# Shaping a minibinder against dephospho-CoA kinase

The target is dephospho-CoA kinase from the Terrabacteria group, possibly a single domain of it: MTKTRGRRALALVGMPGAGKSVCAKHLESLGFFQFRFGGIVVREVLGRSWPLTPENERIVREELRAKDGMAAIAKQAIPVLREALEEHPNIVIDGLYSWSEYKLLRKELDAELIVVAVISERRVRYDRLARRKERPLSEDEAESRDYAEIEKLEKGGPIAIADFVLVNNGKRKKLIKKLDRLIEKLDFEPK

The starting binder has 93 residues: SENAEKLFDLLKELSSLFAQAAGKKSSSYDSKALKDYLSGEDYQKFMFKLFFKALKKVFKKLSKKLKKNPKLKKKIEKALKEFEKVYKKFAKE

Predicted complex (target, then binder):
């Protein structure tokens, strides 16, 4: 028996450059509690008495996944997500990557899990990644990142099985309008 | 928020002090990525509570080593008390 019955979690998924961050920022500005898995990794680094560094965070991710599989971080997140859902009837999850994570959340998180894929054509994504100010990527780097995210992180599965799709080949305003219509259709409101 | 910034600073300080107590090297770290992962005021309030619990457990775990270094123990105790104080202010925002 879970205290999260009747609650909903909306997970944003998408390949790099598709516009997932635009959607996440917009939902945050509307007042939604937005969960990110990185906090679970930070808690583990702190619990090990390790300095907070990017390298120690990477080591923790790798060790957890080597020990408990690709859903290891999501497994540690389940009690935290349940607590968040007790306080907030509708939450946003940013950073659902892997097929294994999706399956675990679907099974163990008693809330309704709604997957929204933000999708853009590959050329559009690569153009955005090449033109962004922070760490622009060449075409080869963007392709390498796509392959790594699909092969290493299992990222394709949640996108393929998404409950809703937001197509983003144009302007930010159009994406935001599509997101607002979806939120209204679902009666998905912040607490 | 000014209080959230203080908590990030205290988190960095405490992780370094605990690494020192555990006999590990600490390193300087500009954590823009950390602040990005932990963005969002409601998420921060939620996660800083969990971080504080983790830090208190580490303090207990290192008790024998800290008896041998009372100066470091005192620095850690002061930083933990300040973390809790600032967190209570932040949680009310």

The site centers on a target helix bearing G38, G39, V42, R43 and L46. A loop containing S49 to T53 follows this helix, while F33 to R36 precede it, near a second helix bearing V80, E83, A84 and E87. The binder meets this surface with three helices and their connecting loops.

All structures and effects here are model predictions, untested by experiment. Each design is compared with the parent, the best sequence so far, which is initially the starting binder.

## Helix 3 and the neighboring loops

With D42→Q and A54→V installed in helix 3, the binder is predicted to bind better. Position 42 rests against target F33 both as a charged aspartate and as a neutral glutamine. A54 only grazes target R43, whereas the larger valine packs against R43 and L46, although binder L55 gives up its own contact with L46. Better filling of this space is a plausible explanation, but neither substitution is tested alone. This design becomes the parent.

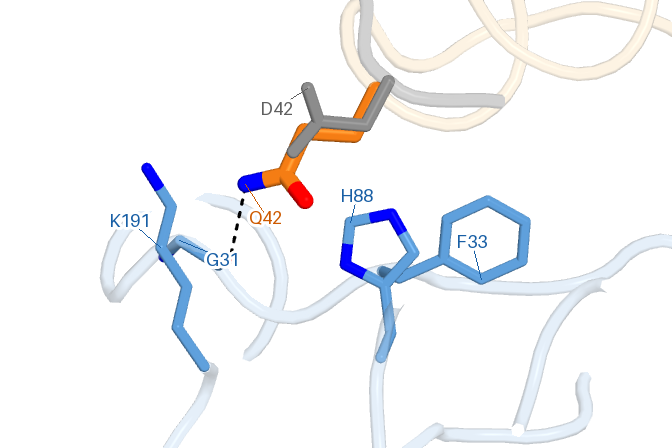
D42→Q beside target G31, F33, H88 and K191, with the old side chain gray, the new one orange and target residues blue. These views use one predicted model apiece and draw its polar contacts as dashes; only those that persist from model to model count as bonds in the text.

For Y29→K and L62→S, predicted binding holds steady. Y29, in the loop after helix 1, lies against target L52, T53 and P54 and hydrogen bonds to E57. Lysine keeps none of these contacts, and position 62 loses a faint touch on target S49. The tyrosine appears to matter less than its contacts suggest. The parent is retained.

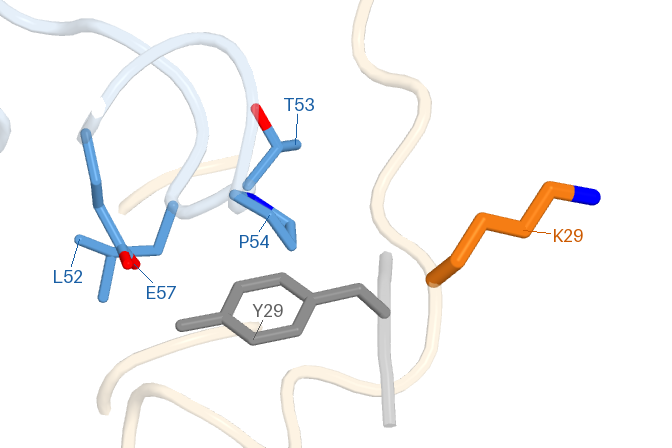
Y29→K with target L52, T53, P54 and E57.

Expected affinity is also level with D36→E and F46→E. Position 36, in helix 2, loses only a marginal contact with target R36. In helix 3, F46 spans target F33, V80, E83, A84 and E87, whereas glutamate keeps only F33 and brings its negative charge near E83. A new salt bridge from binder K49 to target E83 may offset the loss. Neither substitution is kept.

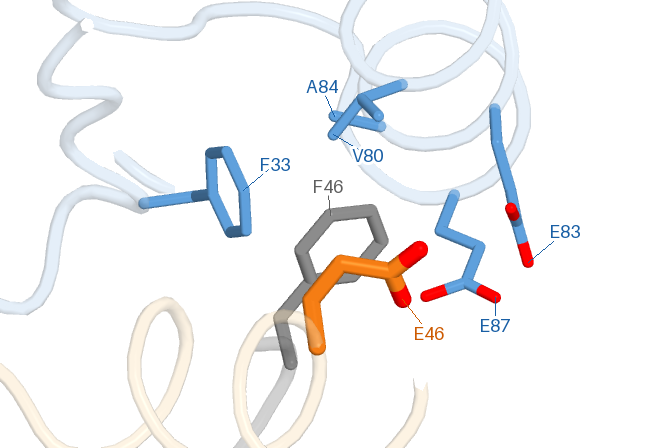
F46→E with target F33, V80, E83, A84 and E87.

The Y43→S, F46→E design shows greatly reduced binding in the model. Y43, in helix 3, packs against target F33, F35 and R36 and hydrogen bonds to the backbone of R36 and G39. Serine offers just one hydrogen bond, to the backbone of target Q34. Binder E46 again keeps only F33 and now sits near two like charges, target E83 and E87. Since F46→E is tolerated in the preceding design, the likely problem is losing Y43, or both neighboring rings at once. The parent stands.

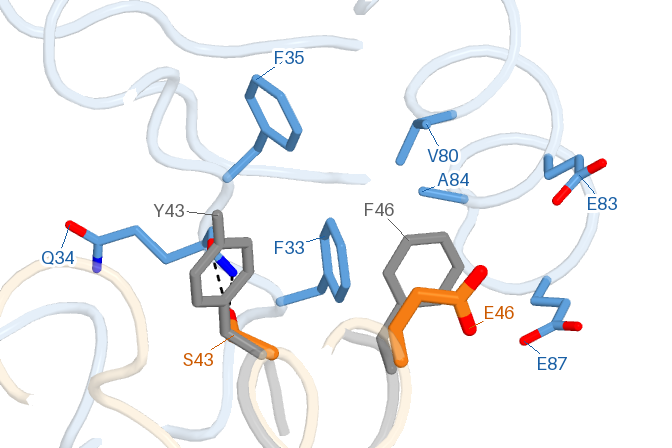
Y43→S and F46→E with target F33, Q34, F35, V80, E83, A84 and E87.

## Helix 2 and the flanking contacts

Y37→I with S39→R gives a predicted gain in affinity. At position 37 in helix 2, tyrosine packs against and hydrogen bonds to target E57, while isoleucine settles on G38 and V42, a surface suited to a compact nonpolar group. In the following loop, S39 hydrogen bonds to target R36. Arginine preserves the backbone hydrogen bond, packs along R36 and forms salt bridges with target E28 and D94, which presumably outweigh the nearby like charge of R36. Binder F18 also gains a contact with target S49. The credit cannot be divided between the substitutions, and both pass into the new parent.

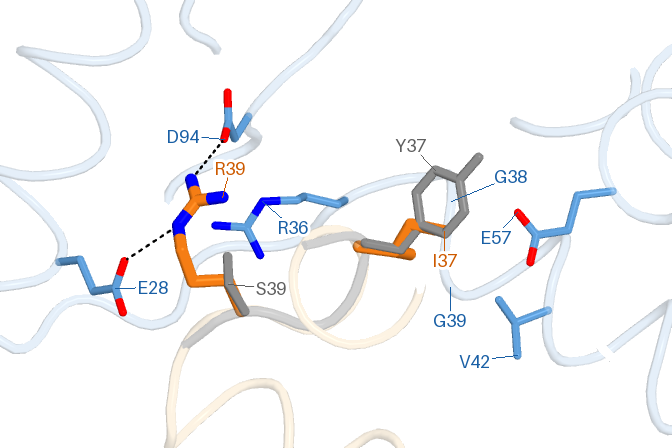
Y37→I and S39→R with target E28, R36, G38, G39, V42, E57 and D94.

With K24→S and V58→E, the model expects an equivalent binder. Shortening loop residue K24 reduces its packing on target W50 to a light touch. In helix 3, glutamate keeps the valine's contact with target G47 and adds a hydrogen bond to S49, while binder S15 gains hydrogen bonds to the target backbone at W50 and L52. These gains and losses may cancel, and the parent stays.

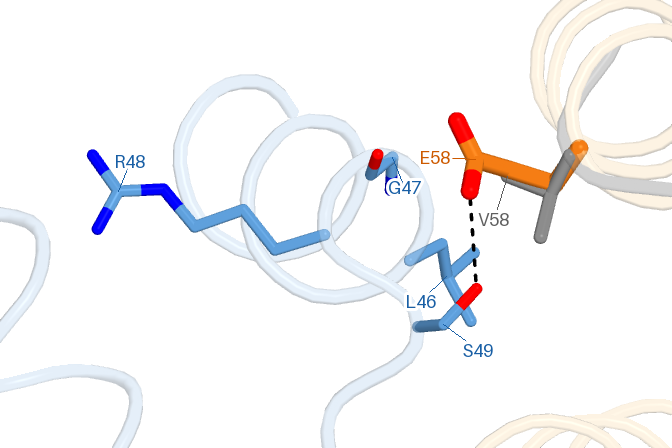
V58→E with target L46, G47, R48 and S49.

Predicted binding worsens with K25→Y and S27→W, both in the loop after helix 1. The original residues only skim the target, K25 at P51 and S27 at P51 and T53, and neither aromatic replacement finds a stable contact. So little is lost that the contacts do not explain the decline, though bulky rings might disturb the loop's shape. The design is set aside.

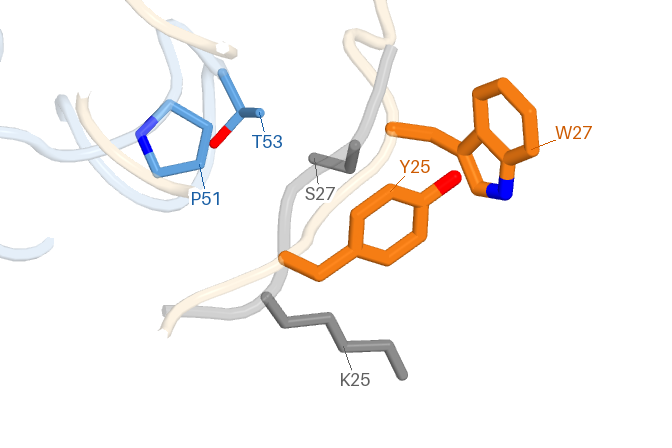
K25→Y and S27→W near target P51 and T53.

For S27→Y and L38→R, expected affinity goes down. Tyrosine does pack against target P51 and T53, but arginine in helix 2 loses the leucine's slight contacts with target R36 and G39, and binder I37 comes away from target G38. The arginine may unsettle helix 2, or position 27 may accommodate large rings poorly, which would also fit the tryptophan result. The parent is unchanged.

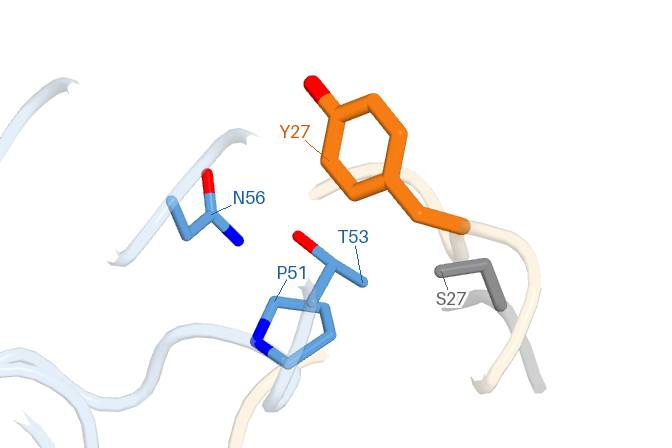
S27→Y with target P51, T53 and N56.

## Packing around target L46, L52 and F33

The M47→I, F51→Y design shows essentially unchanged binding in the model. Both positions lie in helix 3. Isoleucine loses the methionine's contact with target G39. Tyrosine preserves the phenylalanine's packing on target V42, R43 and L46 and adds a hydrogen bond to the G39 backbone, while binder Y43 loses its bond to that residue. The ring's role seems intact, with one hydrogen bond traded for another. Neither substitution is adopted.

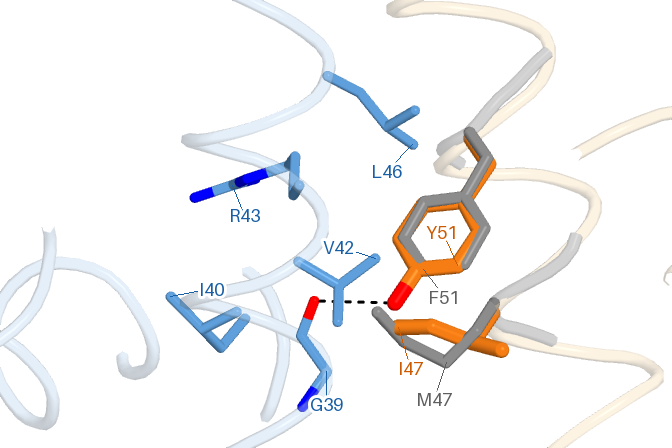
M47→I and F51→Y with target G39, I40, V42, R43 and L46.

L11→K with A19→R, both in helix 1, gives a large predicted loss of affinity. L11 touches two target leucines, L46 and L52, but lysine retains only L46. Arginine contacts target P51, as alanine does. Nearby, binder S15 and F18 lose their packing on target L52 and S49. Putting a charge into a leucine cluster is the likeliest cause, although the larger R19 may also displace the helix. The parent is retained.

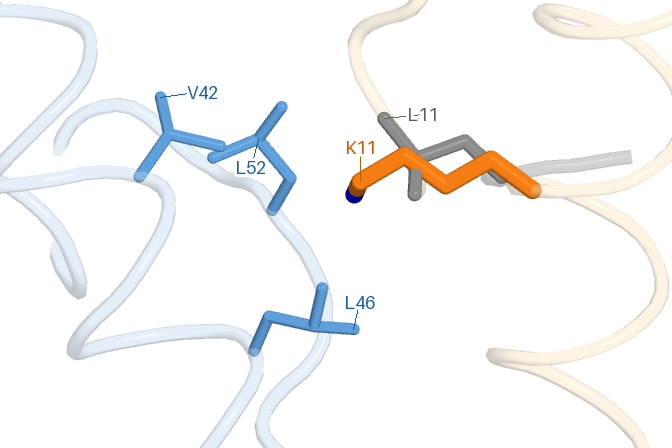
L11→K with target V42, L46 and L52.

With S15→L and F46→L, the binder is expected to match its parent. Leucine at 15 extends the serine's contact with target L52 to L46 as well, but binder F18 and A19 lose their packing on the target loop. Leucine at 46 keeps target F33, V80 and E83 while giving up A84 and E87, and binder K49 pairs with E83. The nonpolar contacts seem to be redistributed without net benefit, so the parent stays.

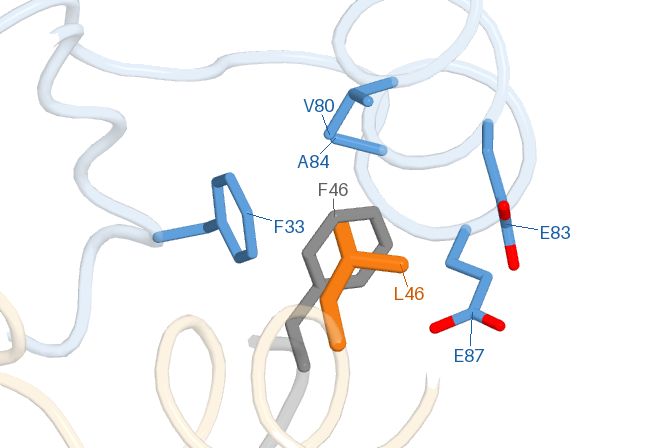
F46→L with target F33, V80, E83, A84 and E87.

For F18→L and Y43→S, computed binding remains steady. Leucine in helix 1 only brushes target S49, where phenylalanine packs. Serine again replaces the broad contacts of Y43 with one hydrogen bond to the target Q34 backbone. This time, however, the binder still has F46 and also carries R39, which adds packing on target K25 and E28. Either may compensate, suggesting that the cost of losing Y43 depends on its neighbors. The design is not carried forward.

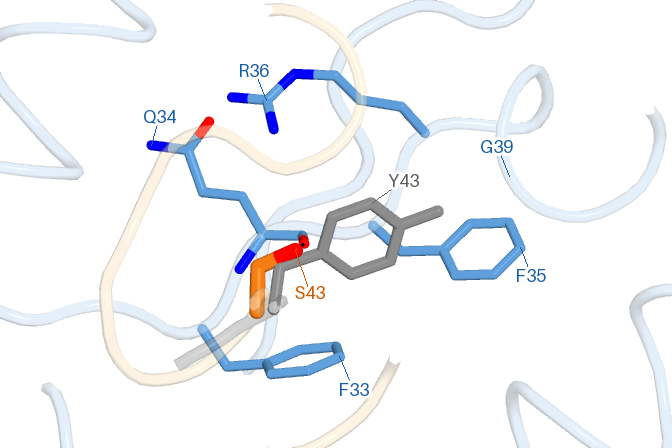
Y43→S with target F33, Q34, F35, R36 and G39.

Expected affinity is flat with the loop substitutions S27→G and Y29→V. Glycine, like serine, lies just within reach of target P51 and T53. Valine keeps target L52 but loses the tyrosine's contacts with T53, P54 and E57. Together with the lysine result, this suggests that position 29 is permissive. The parent stands.

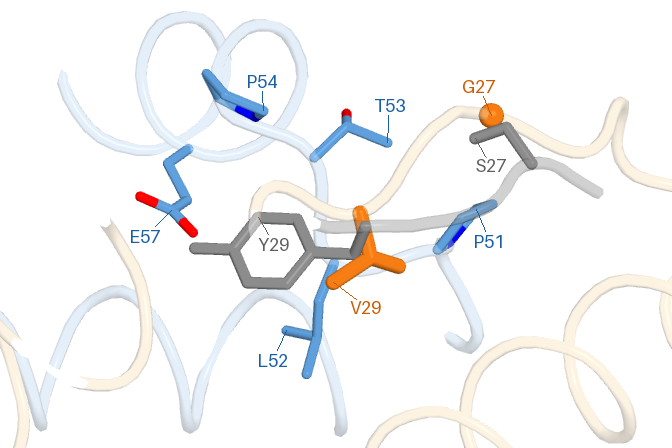
S27→G and Y29→V with target P51, L52, T53, P54 and E57.

The L50→F, F51→A design shows sharply reduced binding in the model. In helix 3, phenylalanine at 50 keeps the leucine's contact with target V80 and adds E83. Alanine at 51, however, scarcely reaches target L46 and abandons V42 and R43. Since tyrosine is tolerated at 51, losing the ring probably leaves a gap that added bulk next door cannot fill, though F50 may contribute to the loss. Both substitutions are dropped.

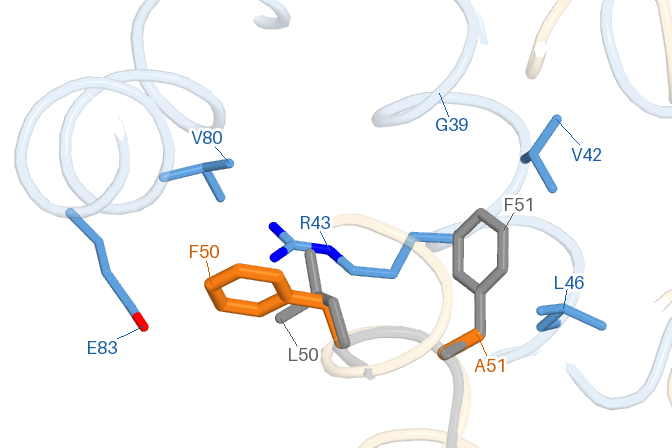
L50→F and F51→A with target G39, V42, R43, L46, V80 and E83.

S26→P with V58→A gives no appreciable change in predicted affinity. Proline removes a slight loop contact with target P51. Alanine weakens the packing on target G47, and binder V54 loses touch with target L46, while binder K49 gains a salt bridge to target E83. Position 58 appears peripheral, accepting alanine as well as glutamate. The parent is kept.

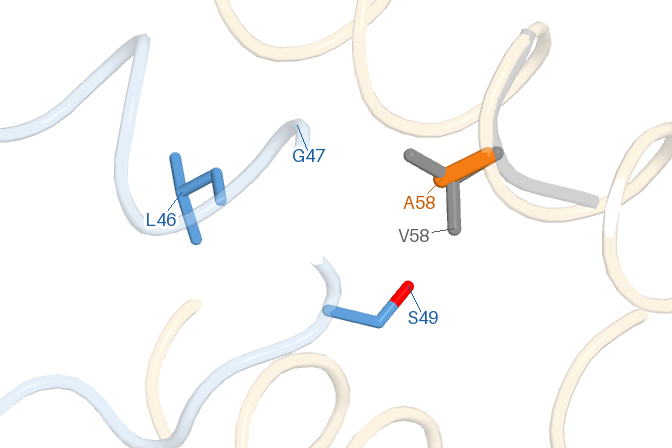
V58→A with target L46, G47 and S49.

## The whole interface

The best design carries Y37→I, S39→R, D42→Q and A54→V. It is predicted to bind better than the starting binder, and its interface is modeled with confidence.

Its sequence is: SENAEKLFDLLKELSSLFAQAAGKKSSSYDSKALKDILRGEQYQKFMFKLFFKVLKKVFKKLSKKLKKNPKLKKKIEKALKEFEKVYKKFAKE

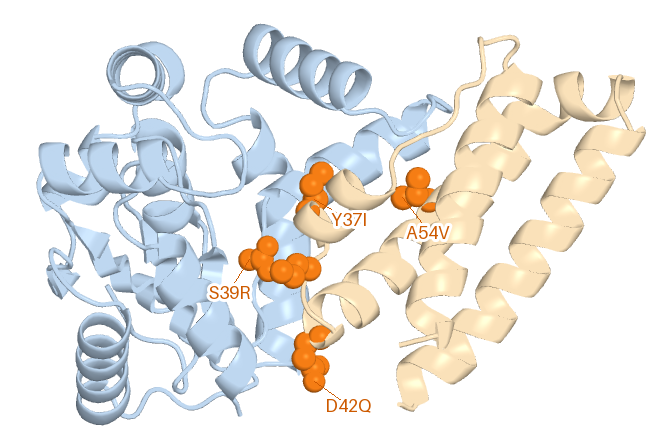
The final complex, with the target pale blue, the binder pale orange and side chains that differ from the start as orange spheres.

The predictions favor nonpolar coverage of target V42, R43, L46 and L52. This comes from an aromatic ring at binder position 51, leucine at 11, and compact branched side chains at 37 and 54. They also favor arginine at 39, within reach of target E28 and D94, and glutamine at 42 beside target F33. Because the substitutions come in pairs, these individual preferences remain inferences.

Binder Y43 and F46 cover the patch around target F33, and the predictions favor keeping at least one of these rings. Positions 29 and 58 accept varied side chains, and extra hydrogen bonds do not reliably raise predicted affinity. The changes to avoid are those found in the designs predicted to bind less well: positive charges at 11 and 19, a small residue at 51 with added bulk at 50, loss of both rings at 43 and 46, and a bulky aromatic at 27 alongside tyrosine at 25 or arginine at 38.